# Reading an antibody interface with a Bacteroidota acetyltransferase

The starting design is an antibody Fv set against the strands and loops of an acetyltransferase from Bacteroidota, possibly a single domain of the enzyme. Every structure and outcome here is a computed prediction that no experiment has checked.

Target sequence: MKCGANTLITDSDWHLEDARTGKPQPIVIEDNVWLGVNVTVLKGVRIGANSVIGAHSLVVKDIPANVIAAGNPCKVIKAL

Starting design: VH: DVQLQESGPSLVKPSQTLSLTCSVTGDSITSDSWSWIRKFPGNRLEYMGYVNFEGGAYYNPSLKSRISITRDTSKNQYYLDLNSVTTEDTATYYCANYLDGYWGQGTLVTVSA VL: DIVLTQSPATLSVTPGNSVSLSCRASQSGLIYVHWYQQKSHESPRLLIKASDDRASGIPSRFSGSGSGTDFTLSINSVETEDFGMYFCQQFLYMPPTFGGGTKLEIK

Residues are numbered sequentially along each chain. The heavy chain surrounds the target's G71–P73 loop and forms a salt bridge from D32 to target K75. The light chain covers a hydrophobic surface made of target W34, V52, I68 and I77, and pairs its D52 with target K78.

Each trial is compared with the parent sequence, the best design so far, and only edits that improve on it are carried forward.

## Around target N72, I77 and K78

Is heavy-chain Y50N/L99W with light-chain G29E predicted to help or harm the complex? Harm it, greatly. Heavy-chain W99 extends from target A70 to G71 and I77, and light-chain E29 gains a salt bridge to target K2. However, heavy-chain N50 loses the tyrosine's packing on target N72, and heavy-chain Y98 leaves target G71. Added contacts do not guarantee a better design.

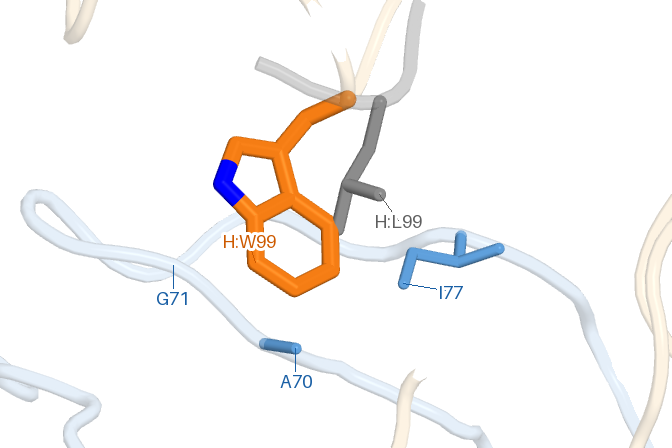
Heavy-chain L99W beside target A70, G71 and I77, with the old side chain gray, the new one orange and target residues blue. Dashes in these pictures mark polar contacts in a single prediction; the text goes by what most predictions agree on, which may be fewer bonds.

If heavy-chain S31D/S33Q were made, would predicted binding suffer? No, it would improve, and this becomes the parent sequence. In CDR-H1, Q33 keeps serine's hydrogen bond to the target N72 backbone and is long enough to pack against that residue too. That may outweigh D31 losing a backbone hydrogen bond to target K75.

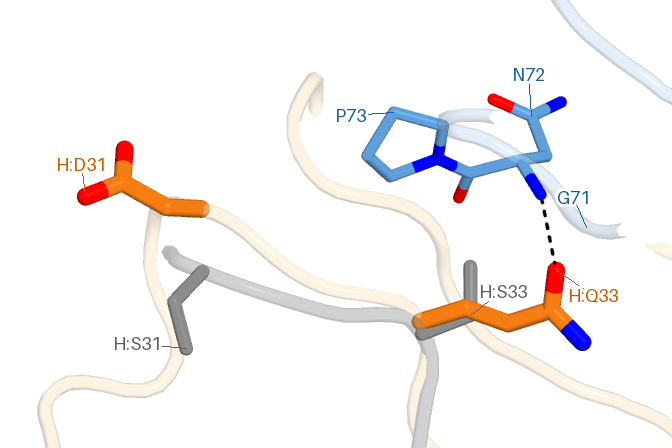
Heavy-chain S31D/S33Q near target G71, N72 and P73.

Is heavy-chain F53L with light-chain D52N predicted to bind better, worse or the same as the parent sequence? Worse. The smaller heavy-chain L53 still reaches target P73 but no longer L58. Uncharged light-chain N52 offers target K78 a hydrogen bond in place of a salt bridge. Either loss could matter.

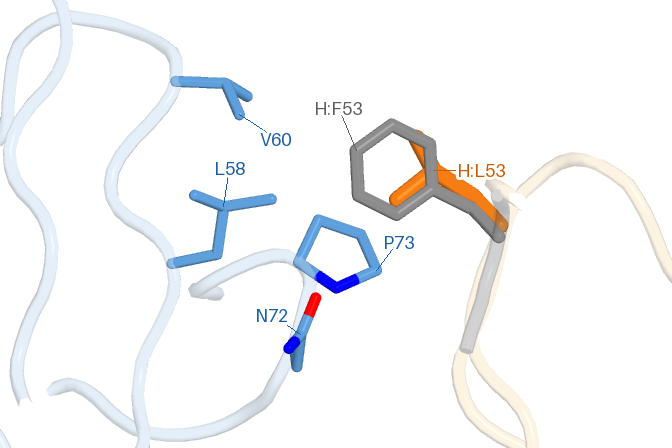
Heavy-chain F53L near target L58, V60, N72 and P73.

Up, down or flat: predicted binding after light-chain S51T/D53E? Flat. Both are conservative CDR-L2 edits. Position 51 makes no steady contact before or after, and E53 lies against target K78 as aspartate does, with the same charge.

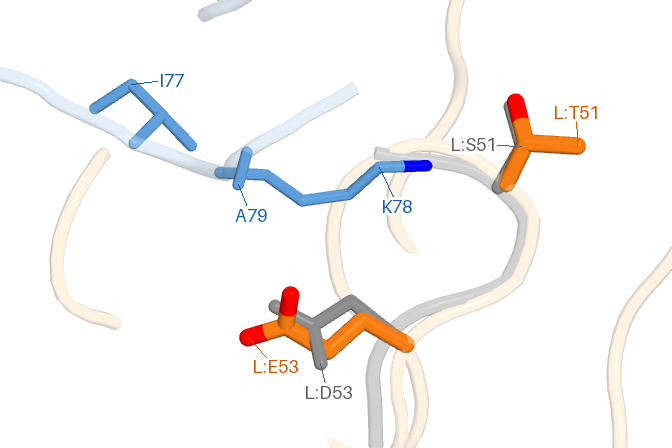
Light-chain S51T/D53E beside target I77, K78 and A79.

Is heavy-chain Y50R with light-chain F91Y expected to be harmful or helpful? Very harmful. The variant has no reliable modelled placement, so its contacts cannot be read. In the parent sequence, heavy-chain Y50 rests on target N72 and light-chain F91 on target I68 and I77. A new charge or a buried hydroxyl might be hard to accommodate there.

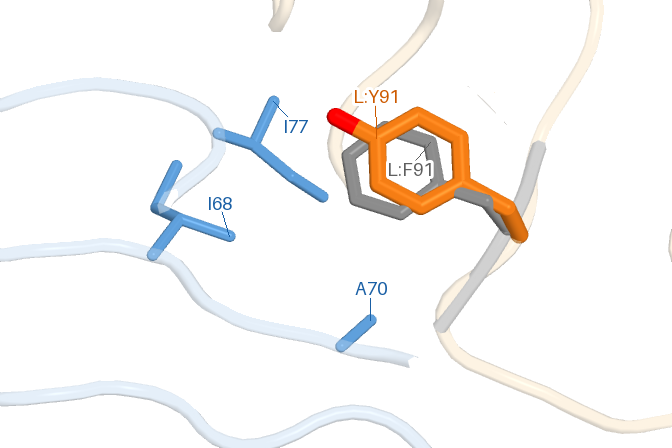
Light-chain F91Y with target I68, A70 and I77.

## The W34 patch and the heavy-chain loops

With heavy-chain N97R and light-chain L30M, would modelled binding suffer? No, it would improve, and both edits enter the parent sequence. Light-chain M30 covers target W34 and V52 as leucine does, while heavy-chain R97 has no steady contact. Elsewhere, heavy-chain Y98 regains target G71 and heavy-chain F53 forms a backbone hydrogen bond with target N72, but other contacts to target N72 and K75 disappear. The contacts give no clear explanation.

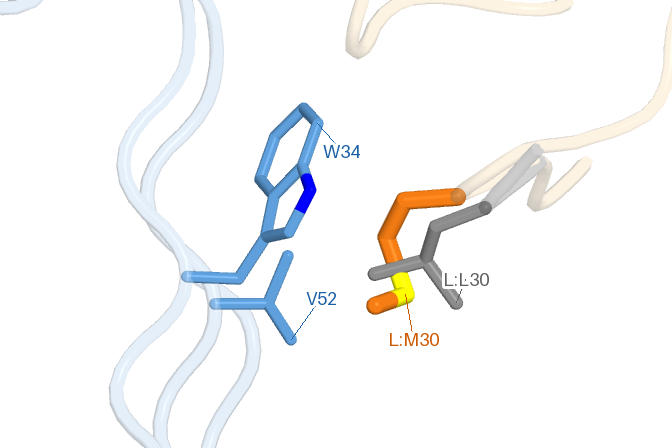
Light-chain L30M against target W34 and V52.

How is heavy-chain Q33T with light-chain F91V predicted to compare with the parent sequence? Far worse. Heavy-chain T33 keeps the hydrogen bond to target N72 but loses the packing. In CDR-L3, V91 gives up target I77 and only grazes A70. Both shorter side chains probably leave space unfilled.

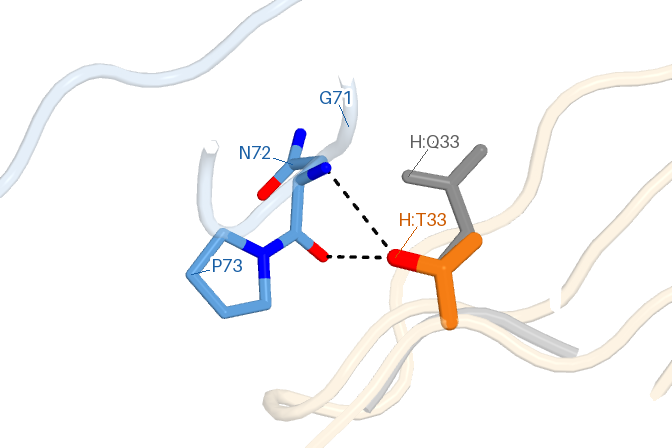
Heavy-chain Q33T beside target G71, N72 and P73.

Does predicted binding go up, down or stay flat after heavy-chain D31S/E54L? It stays flat. S31 recovers the backbone hydrogen bond to target K75, and L54, like the glutamate, only brushes target L58. Since undoing S31D here has no evident cost, heavy-chain Q33 is the likelier source of the earlier gain.

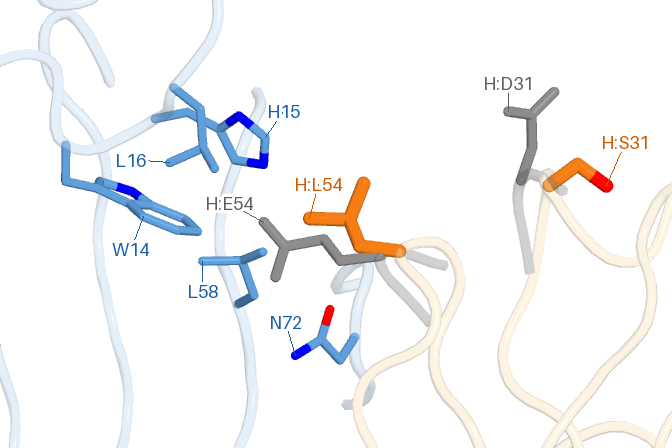
Heavy-chain D31S/E54L with target W14, H15, L16, L58 and N72.

Is heavy-chain Q33H with light-chain Y93F harmful or helpful to the modelled complex? Harmful. Heavy-chain H33 rests on target G71 and loses both of glutamine's contacts with N72, while heavy-chain Y98 is no longer on G71. Light-chain F93 still meets target W34, so the stiff histidine ring is the more plausible cause.

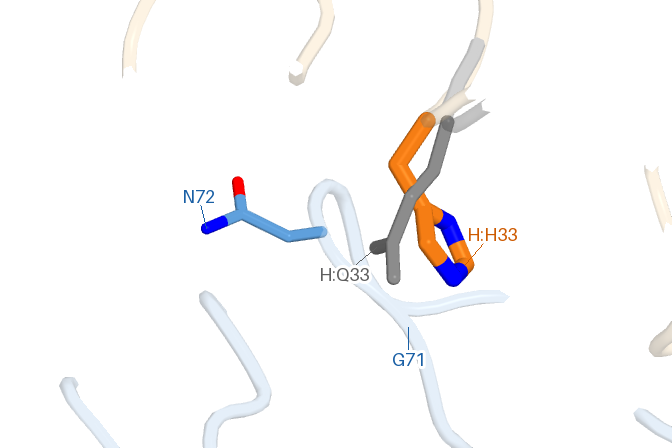
Heavy-chain Q33H near target G71 and N72.

## The light chain along target V52 to H56

If light-chain M30W/L92I/M94E were made, would predicted binding suffer? Yes, severely, and the Fv has no dependable position on the target. The original residues cover target W34, V52, G54 and H56. Extra bulk, altered branching and a new charge could each disturb this surface, but their effects cannot be separated.

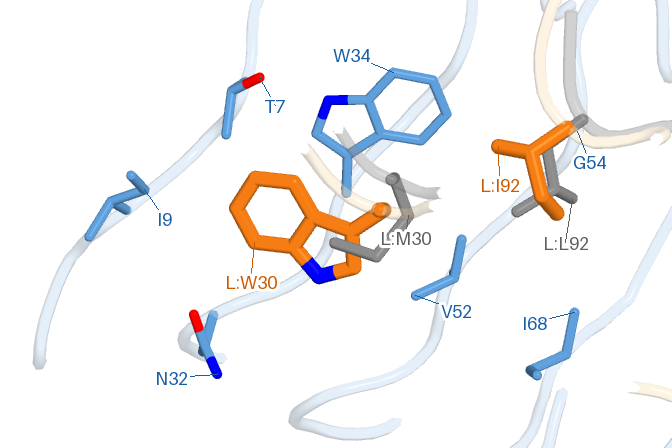
Light-chain M30W/L92I near target W34, V52, G54 and I68.

Is heavy-chain F53G with light-chain L92Q computed to be better, worse or the same? Much worse. Glycine gives up all contact with target L58, N72 and P73. Polar light-chain Q92 holds the backbone hydrogen bond to target A55 but stops packing on V52 and G54. Hydrophobic cover is lost on both chains, which likely explains the drop.

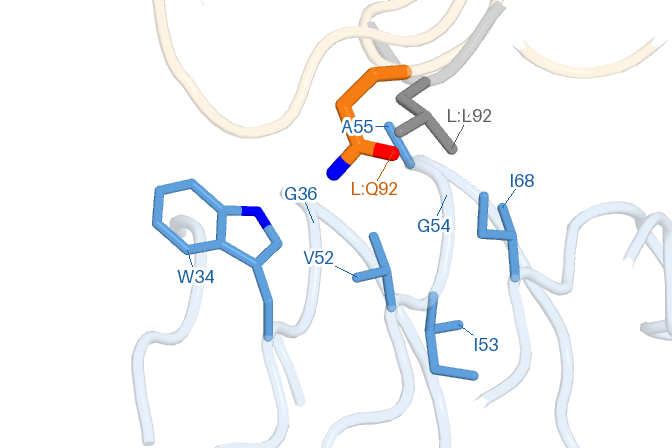
Light-chain L92Q near target W34, V52, G54 and A55.

Up, down or flat: expected binding after heavy-chain Q33T/G56S with light-chain M30I? Down. Heavy-chain S56 stays clear of the target, and light-chain I30 keeps target W34 and V52. Heavy-chain T33 again bonds to target N72 without packing on it. The decline is milder than when Q33T accompanies light-chain F91V, hinting that F91V has its own cost.

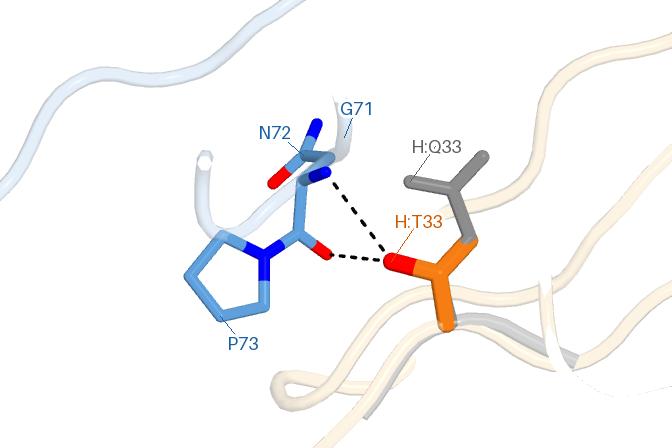
Heavy-chain Q33T with target G71, N72 and P73.

Is heavy-chain D31S/N52D with light-chain L92I predicted to help or harm? Harm. Heavy-chain S31 and D52 add hydrogen bonds to target K75 and N72, respectively. Light-chain I92 keeps target G54 and A55 but trades V52 for W34. Isoleucine may fit less well, or the new aspartate may be costly to bury; the contacts do not settle it.

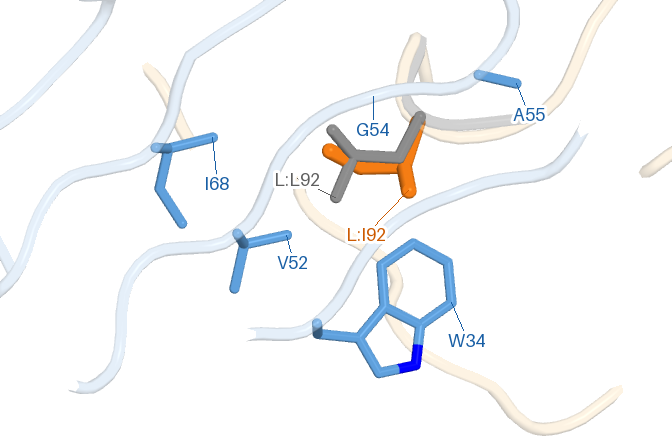
Light-chain L92I among target W34, V52, G54, A55 and I68.

## Target H56 and the surrounding loops and strands

Would predicted binding suffer under heavy-chain A57T/Y58W with light-chain M94F? No, it would improve, making this the parent sequence. Heavy-chain W58 sets a broader ring against target H56, and light-chain F94 covers A55 as well as methionine's partner, H56. Heavy-chain T57 makes no steady contact, while heavy-chain Y50 and N52 gain hydrogen bonds to target N72. Aromatic enclosure of the histidine is a plausible reason, though no edit is tested alone.

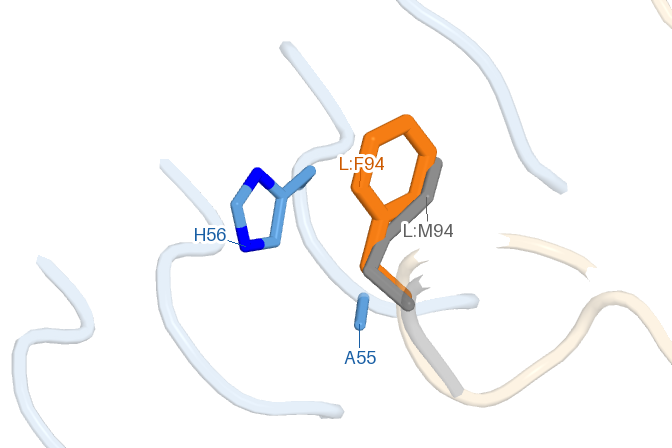
Light-chain M94F against target A55 and H56.

Is heavy-chain Q33S with light-chain L92M predicted to be better, worse or the same as the parent sequence? Far worse. Heavy-chain S33 keeps its hydrogen bond but no longer packs on target N72. Light-chain M92 moves from target W34 and V52 to G54 and I68. Both bonds to the target backbone survive, suggesting that side-chain fit makes the difference.

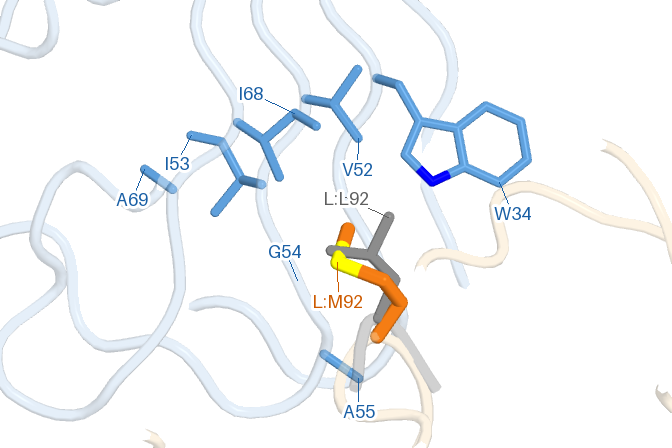
Light-chain L92M near target W34, V52, G54, A55 and I68.

Up, down or flat: modelled binding after light-chain A50G/Y93H? Flat. G50 loses alanine's packing on target K78 but keeps the backbone hydrogen bond, which needs no side chain. H93 still presents a ring to target W34, apparently an adequate substitute.

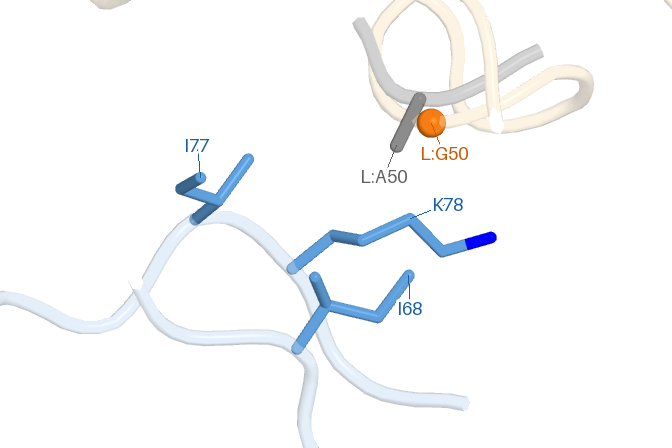
Light-chain A50G beside target I68, I77 and K78.

Is heavy-chain Y50S/F53T with light-chain Y32E expected to be harmful or helpful? Harmful. Heavy-chain S50 loses the hydrogen bond to target N72, and T53 retains only P73 of the phenylalanine's three partners. Light-chain E32 keeps target I68 and gains a salt bridge to K78, but leaves L80. The new charge pair does not seem to repay the loss of three aromatic rings.

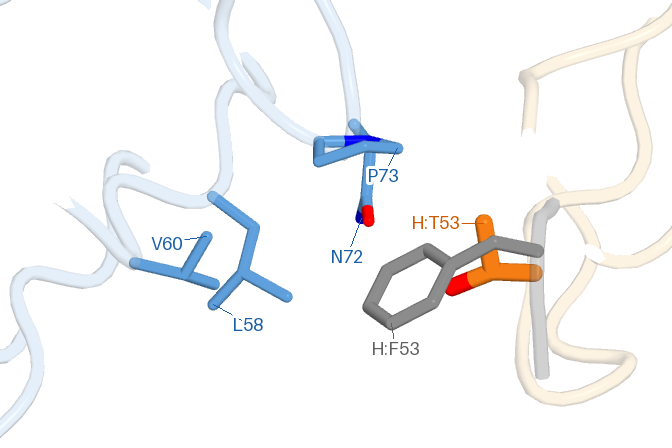
Heavy-chain F53T near target L58, V60, N72 and P73.

## What the target favors

The best design carries heavy-chain S31D/S33Q/A57T/Y58W/N97R and light-chain L30M/M94F. It is predicted to bind far better than the start, with a confidently modelled interface.

Final design: VH: DVQLQESGPSLVKPSQTLSLTCSVTGDSITDDQWSWIRKFPGNRLEYMGYVNFEGGTWYNPSLKSRISITRDTSKNQYYLDLNSVTTEDTATYYCARYLDGYWGQGTLVTVSA VL: DIVLTQSPATLSVTPGNSVSLSCRASQSGMIYVHWYQQKSHESPRLLIKASDDRASGIPSRFSGSGSGTDFTLSINSVETEDFGMYFCQQFLYFPPTFGGGTKLEIK

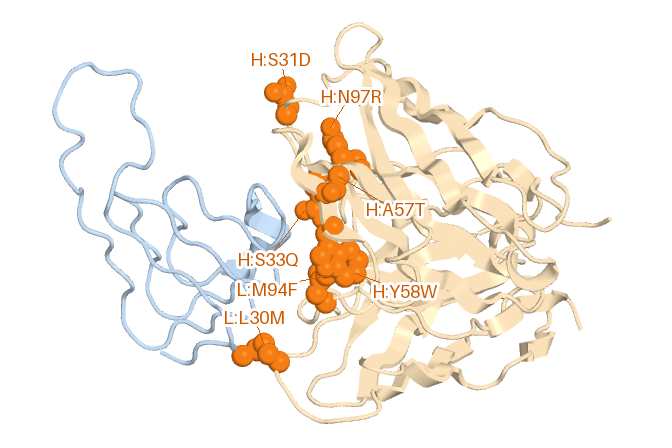
The final complex, with the target pale blue, the binder pale orange and side chains that differ from the start as orange spheres.

Because edits come in groups, preferences at single positions are inferences. Around target N72, the predictions favor heavy-chain Q33, which both packs and hydrogen-bonds, supported by Y50 and N52, with the F53 ring spanning target L58 and P73. At target H56, they favor large aromatics: heavy-chain W58 and light-chain F94.

On the hydrophobic surface, they favor light-chain M30 and L92 over target W34 and V52, light-chain F91 on target I77, and a ring at light-chain position 93. The best design also keeps acidic partners for two target lysines: heavy-chain D32 for K75 and light-chain D52 for K78. Heavy-chain positions 31 and 54 and light-chain positions 50, 51 and 53 appear tolerant of the edits tried.

The predictions argue against shrinking heavy-chain Q33, Y50 or F53, replacing light-chain F91 or L92 even with close relatives, and giving up close packing for an extra salt bridge or hydrogen bond.